The target was an S-phase kinase-associated protein from asterids.

Target sequence: MSSSKTIVLRSSDGETFVVDEVVAVESQTIKHMIEDGCADTSIPLPNVTSKILSKVIEYCKKHVETPNSDERSLKRILNPLILTL

Starting nanobody, numbered sequentially along the chain: QVQLVESGGGLVQPGGSLRLSCAASGSISRFNYVGWYRQAPGEQRESVASMLRKGMAIYADSVKGRFTISRDNAKNTVALQMNSLKPEDTAVYYCHASRLLRGEVYDYWGQGTQVTVSS

Co-folded model of the target and the binder:
Amino acid sequence: MSSSKTIVLRSSDGETFVVDEVVAVESQTIKHMIEDGCADTSIPLPNVTSKILSKVIEYCKKHVETPNSDERSLKRILNPLILTL
Amino acid sequence: QVQLVESGGGLVQPGGSLRLSCAASGSISRFNYVGWYRQAPGEQRESVASMLRKGMAIYADSVKGRFTISRDNAKNTVALQMNSLKPEDTAVYYCHASRLLRGEVYDYWGQGTQVTVSS
């Protein structure tokens, strides 16, 4: 019984973030890396600082929890950042 | 215990090239990825290039097309070919290796090699 799996992300400044796979796949870039079999590694994101990555992770967590929330306006601002991960 | 030792740094004019090498005391094939970071004085350390176990290379946007990471598992070395160097590339360059084992991250760092791009 495996109800969740975690992925480890590494920011450009070297900080690590442990996130649920459900949250991580909100990013198409990370989703593609998981589909390519990279889930067994920490995933380096060399173009996203820890400051930005923490905000992206926070947004993705809220989107998973409340997909039709008022946070759709934040999606317009944050979606380009998520795509450039 | 794995040790990483960088070499190949130095002073070079803008537009020049350098090749950095990193020798590992143990097998680098055990790492999930190997790579290079750099840090200029007063700046935050930043990732330059990484190579995953399966051979995928990932680069910072600032170096794409100019830098090439490679590795030789038989020789336990990682290399960074740096072409078209700019003054902005001036930094201490660190060899890095990372292993993810049972959900825990293990990091190994070299001592660094100075790269200076100046006329």

All structures and binding outcomes here were predicted by computer, and none was measured.

The first trial changed aspartate 107 to arginine in the binder's CDR3, where the aspartate formed a salt bridge with the target's Arg10. Predicted binding was far weaker than for the starting design, and no reliable pose emerged. Reversing the charge probably turned attraction into repulsion.

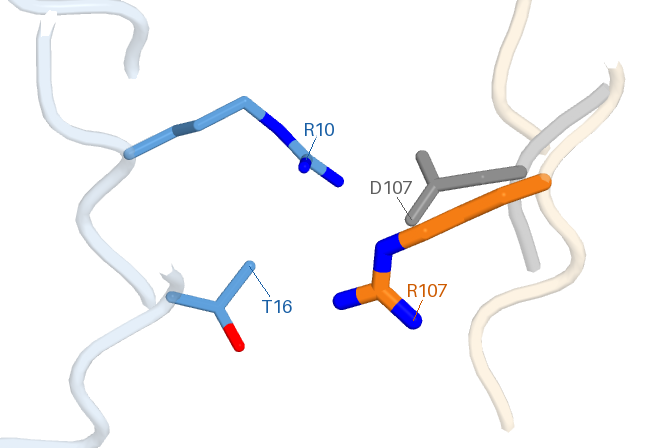
Aspartate 107 to arginine, overlaid on the earlier pose near Arg10 and Thr16, with the old side chain gray, the new one orange and target residues blue. The close-ups each come from a single predicted structure, whose polar contacts are dashed; the text goes by what most predictions agree on, which may be fewer bonds.

Next came asparagine 32 to glutamine in CDR1. The asparagine hydrogen-bonded to the backbone of target Asp40 and lay against Thr41. The calculation strongly disfavored this mutation and could not place the binder with confidence. Glutamine keeps the amide, so its extra length may have been the problem.

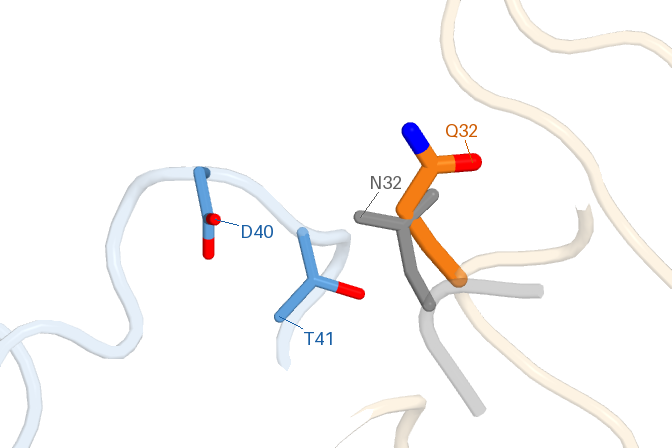
Asparagine 32 to glutamine, with target Asp40 and Thr41.

The third trial changed tyrosine 33 to arginine, replacing a CDR1 residue that hydrogen-bonded to target Arg10 and rested on Ser42. Predicted binding was much weaker, with no dependable pose. As at position 107, a positive charge beside Arg10 was a likely cause.

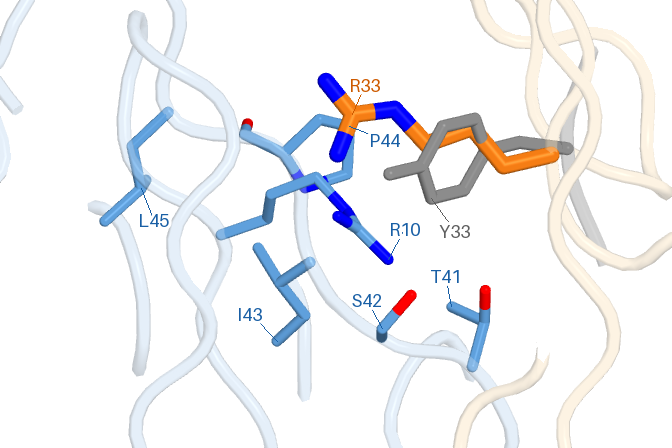
Tyrosine 33 to arginine, overlaid on the earlier pose near target Arg10, Ser42 and Pro44.

In CDR2, isoleucine 58 to methionine altered a residue lying against the target's Pro44 and Pro46. Predicted binding was essentially unchanged, and the starting design stayed the running best. Methionine kept both prolines and reached target Met33, while binder Met56 met Cys38. Contacts lost by binder Tyr33 and Ser50 may have offset these gains.

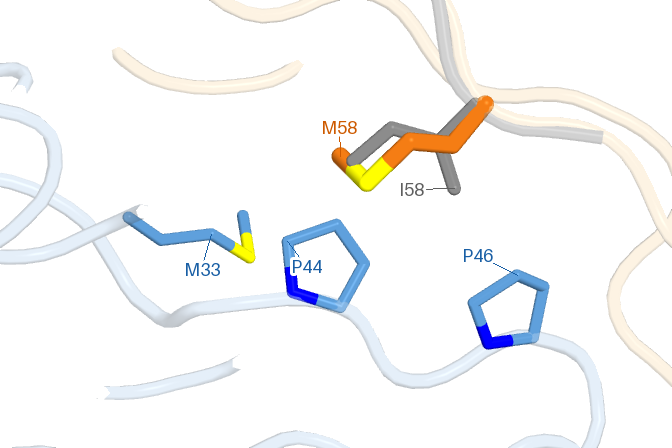
Isoleucine 58 to methionine, with target Met33, Pro44 and Pro46.

Methionine 56 to lysine changed a CDR2 residue with no consistent target contact. The calculation favored it, and it became the running best. Lysine only grazed target Met33 and Cys38, which explained little, though a charged side chain may suit a partly exposed site better than a hydrophobic one.

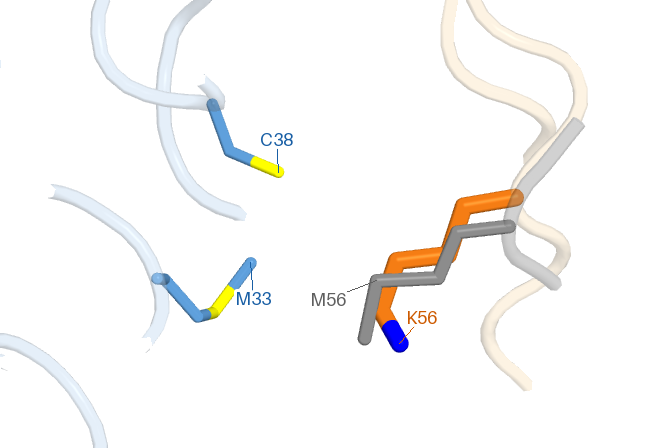
Methionine 56 to lysine, with target Met33 and Cys38.

On this new background, valine 105 to leucine enlarged a CDR3 residue resting on target Thr16. Predicted binding was weaker. Leucine still touched Thr16 and gained no partner, so the compact valine may simply have fitted this strand better.

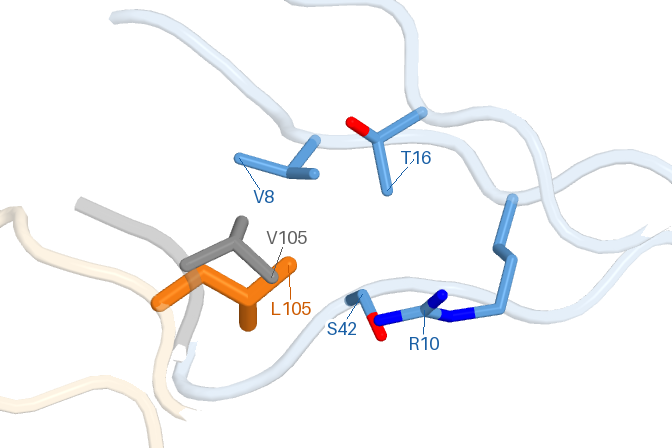
Valine 105 to leucine, with target Val8, Arg10 and Thr16.

Serine 50 to glycine removed a CDR2 side chain that just brushed target Pro44. The calculation was indifferent, and the mutation was not kept. Glycine had no lasting contact. Binder Asn32 gained a backbone hydrogen bond to Thr41, while Tyr33 and Val105 lost their packing on the target. The serine seemed to contribute little.

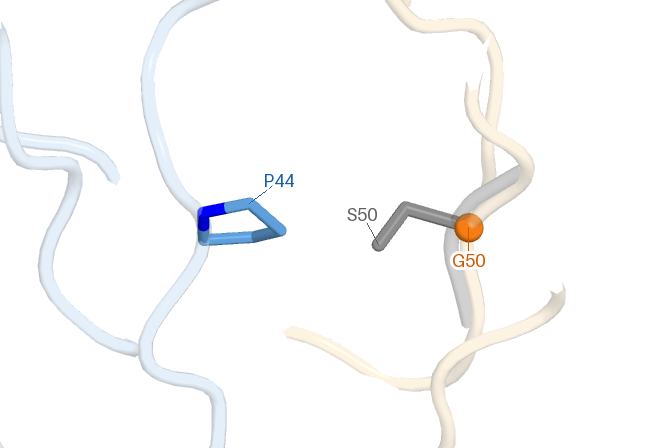
Serine 50 to glycine, with target Pro44.

The following trial changed alanine 57 to threonine, at a CDR2 position with no regular target partner. Predicted binding stayed about level, so alanine remained. Threonine found no partner either, consistent with a site outside the contact surface.

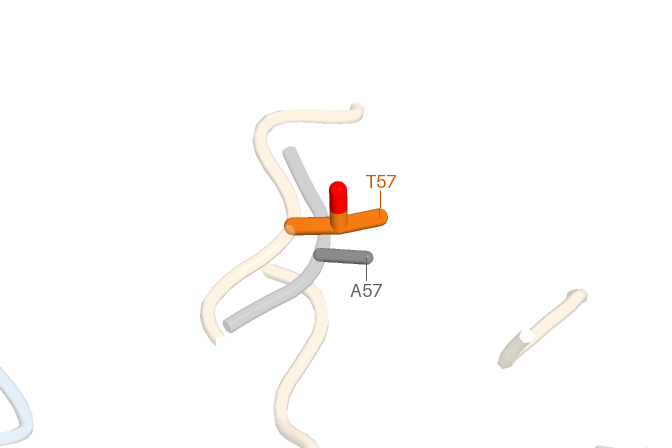
Alanine 57 to threonine, with no target residue close enough to draw.

Asparagine 32 to histidine again replaced the binder residue that bonded to the target's Asp40 backbone and touched Thr41. It was disfavored by the calculation. Histidine stayed against Thr41 and made a backbone hydrogen bond there, but the Asp40 bond was gone. Together with glutamine, this suggested that larger side chains fitted this loop poorly.

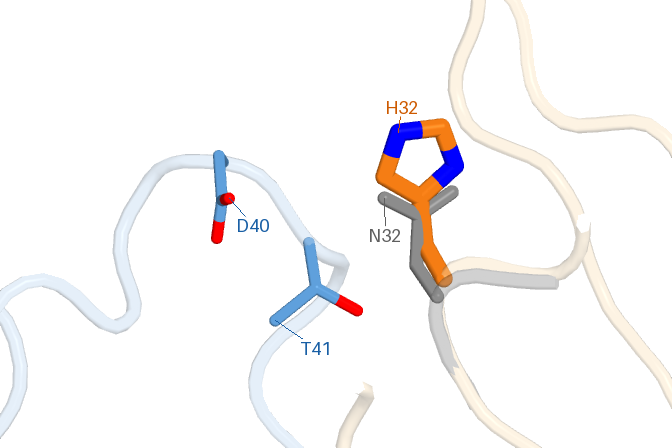
Asparagine 32 to histidine, with target Asp40 and Thr41.

In CDR3, leucine 100 to methionine changed a residue nestled against target Val8 and Thr41. Predicted binding hardly moved, and leucine was retained. Methionine held those contacts and added Asp40, while binder Val105 lost Thr16. Either hydrophobic side chain apparently served here.

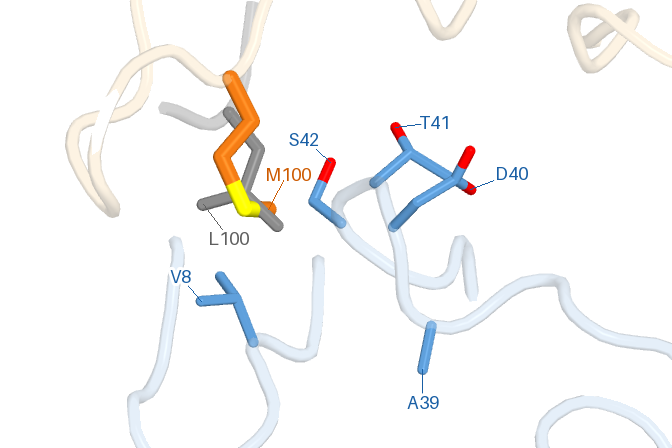
Leucine 100 to methionine, with target Val8, Asp40 and Thr41.

Tyrosine 33 to arginine was then tried on the Lys56 background, where the tyrosine leaned on target Arg10. Once more, predicted binding was far weaker and the pose was unresolved. Losing the ring and bringing like charges together could both have contributed.

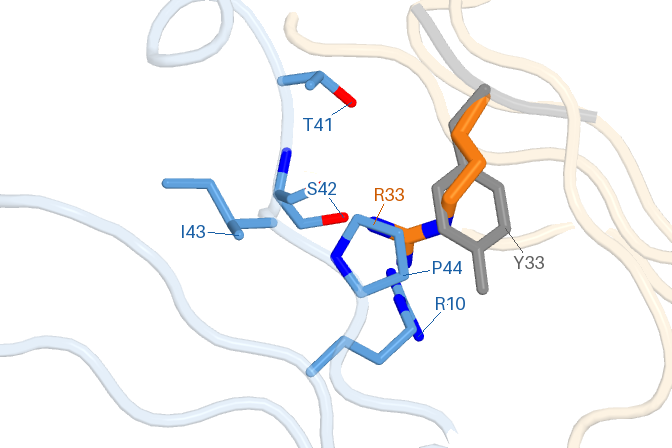
Tyrosine 33 to arginine, overlaid on the earlier pose near target Arg10, Ser42 and Pro44.

Leucine 52 to threonine altered a CDR2 residue in contact with target Cys38, Thr41 and Pro44. The calculation disfavored it heavily and gave no trustworthy pose. The shorter, more polar threonine probably could not cover this largely nonpolar patch.

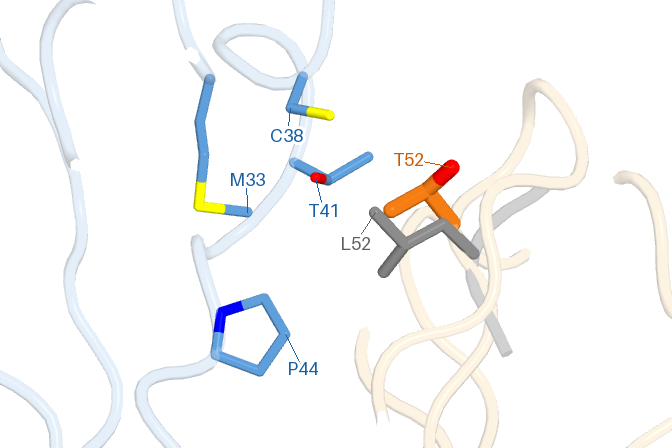
Leucine 52 to threonine, with target Cys38, Thr41 and Pro44.

With serine 98 to alanine, CDR3 gave up a hydroxyl that hydrogen-bonded to target Arg10. Predicted binding became much weaker, and the binder could not be positioned reliably. Since the two residues differ only by that hydroxyl, its hydrogen bond was probably important.

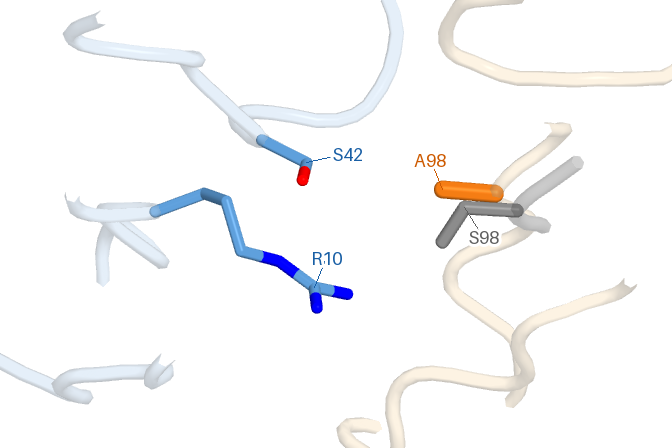
Serine 98 to alanine, with target Arg10 and Ser42.

Next door, arginine 99 to leucine changed a residue with no persistent target contact. Predicted binding was stronger, and Leu99 joined Lys56 in the running best. Leucine also stayed clear of the target. Binder Tyr59 gained a backbone hydrogen bond to Asn47, while Asn32 lost its contacts with Asp40 and Thr41, and Tyr33 its packing on Arg10. The effect seemed indirect, perhaps through the shape of CDR3 or reduced positive charge near Arg10.

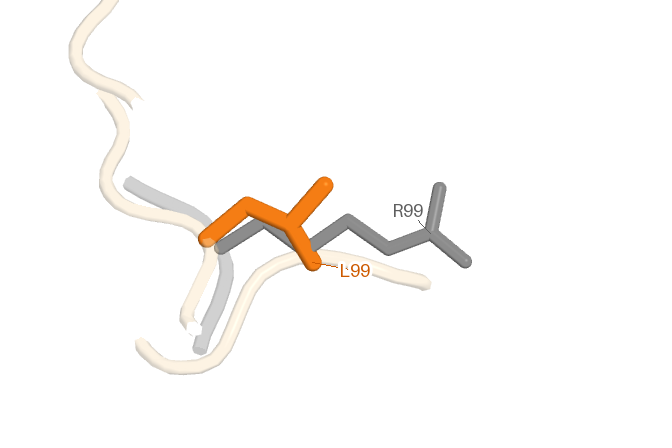
Arginine 99 to leucine, with no target residue close enough to draw.

Alanine 57 to threonine returned on this background, with the alanine still lacking a target partner. This time the calculation disfavored it. Threonine made no consistent contact. Binder Asn32 regained Asp40 and Thr41, and Leu52 touched Thr41, but the bond from Tyr59 to Asn47 disappeared. The mutation's effect apparently depended on the surrounding sequence.

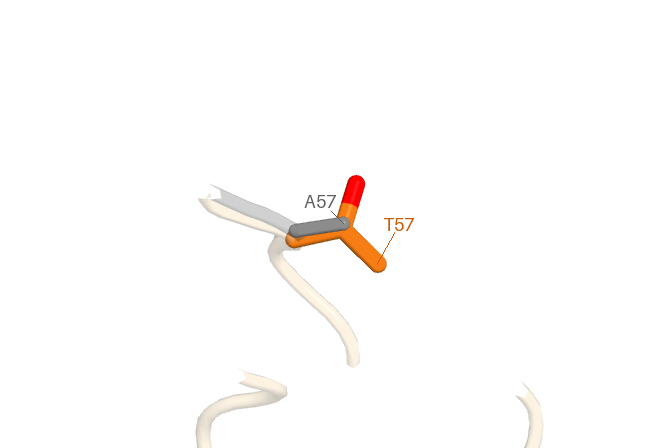
Alanine 57 to threonine in the Leu99 design, with no target residue close enough to draw.

Lysine 56 to methionine restored the original residue where lysine lightly touched target Met33 and Cys38. Predicted binding was far weaker. Methionine settled against Met33 and binder Asn32 recovered its contacts, but Tyr59 again lost its bond to Asn47. These shifts hardly explained so large a drop. Lysine's advantage on both backgrounds might reflect attraction to the acidic target loop containing Asp36, although no salt bridge appeared.

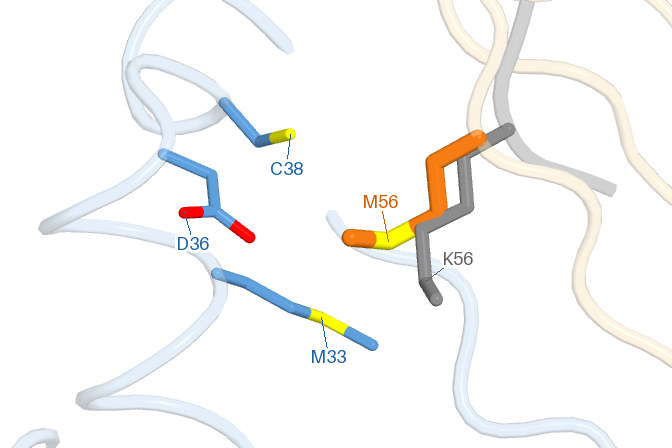
Lysine 56 to methionine, with target Met33, Asp36 and Cys38.

Isoleucine 58 to leucine reshaped a CDR2 residue that now rested only on target Pro46. The calculation favored the mutation, and it entered the running best. Leucine spanned Met33, Pro44 and Pro46. Methionine had reached the same residues without benefit on the starting background, so leucine's shape or the intervening mutations probably mattered too.

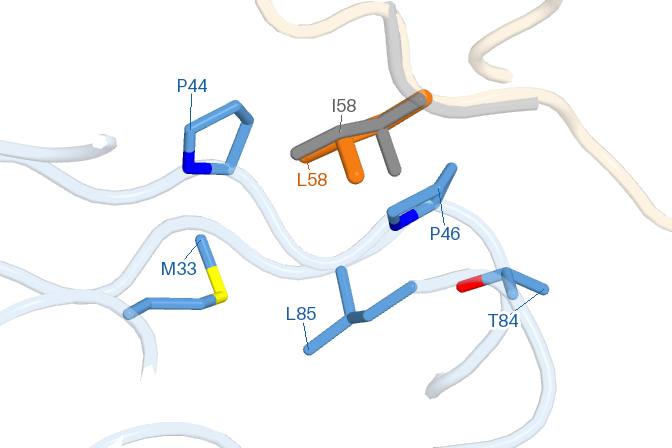
Isoleucine 58 to leucine, with target Met33, Pro44 and Pro46.

That design was the best overall, combining methionine 56 to lysine, isoleucine 58 to leucine and arginine 99 to leucine. Its predicted binding was far stronger than the start's, and its modelled interface was moderately confident.

Final sequence: QVQLVESGGGLVQPGGSLRLSCAASGSISRFNYVGWYRQAPGEQRESVASMLRKGKALYADSVKGRFTISRDNAKNTVALQMNSLKPEDTAVYYCHASLLLRGEVYDYWGQGTQVTVSS

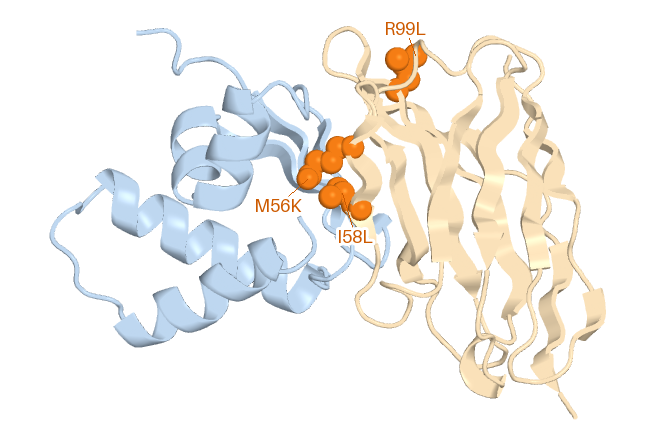
The whole final complex, with the target pale blue, the binder pale orange and the side chains that differ from the start as orange spheres.

For this target, the predictions favored surrounding Arg10 with binder Asp107 for a salt bridge, and Ser98 and Tyr33 for hydrogen bonds. They favored leucines at binder positions 52 and 58 over the nonpolar surface around target Pro44, with Leu58 extending to Met33 and Pro46. Near target Val8, leucine or methionine served at position 100, and the small valine was preferred at 105. Asparagine suited position 32 beside target Asp40, while Lys56 and Leu99 helped for less certain reasons. Binder Ser47 bonded to target Ser12, and Tyr59 and Asp61 to Asn47, though these positions were never varied.

The changes to avoid, by these predictions, were positive charge next to Arg10, loss of the Ser98 hydroxyl, a short polar residue at 52, larger residues at 32 or 105, methionine at 56 and, once Leu99 was present, threonine at 57.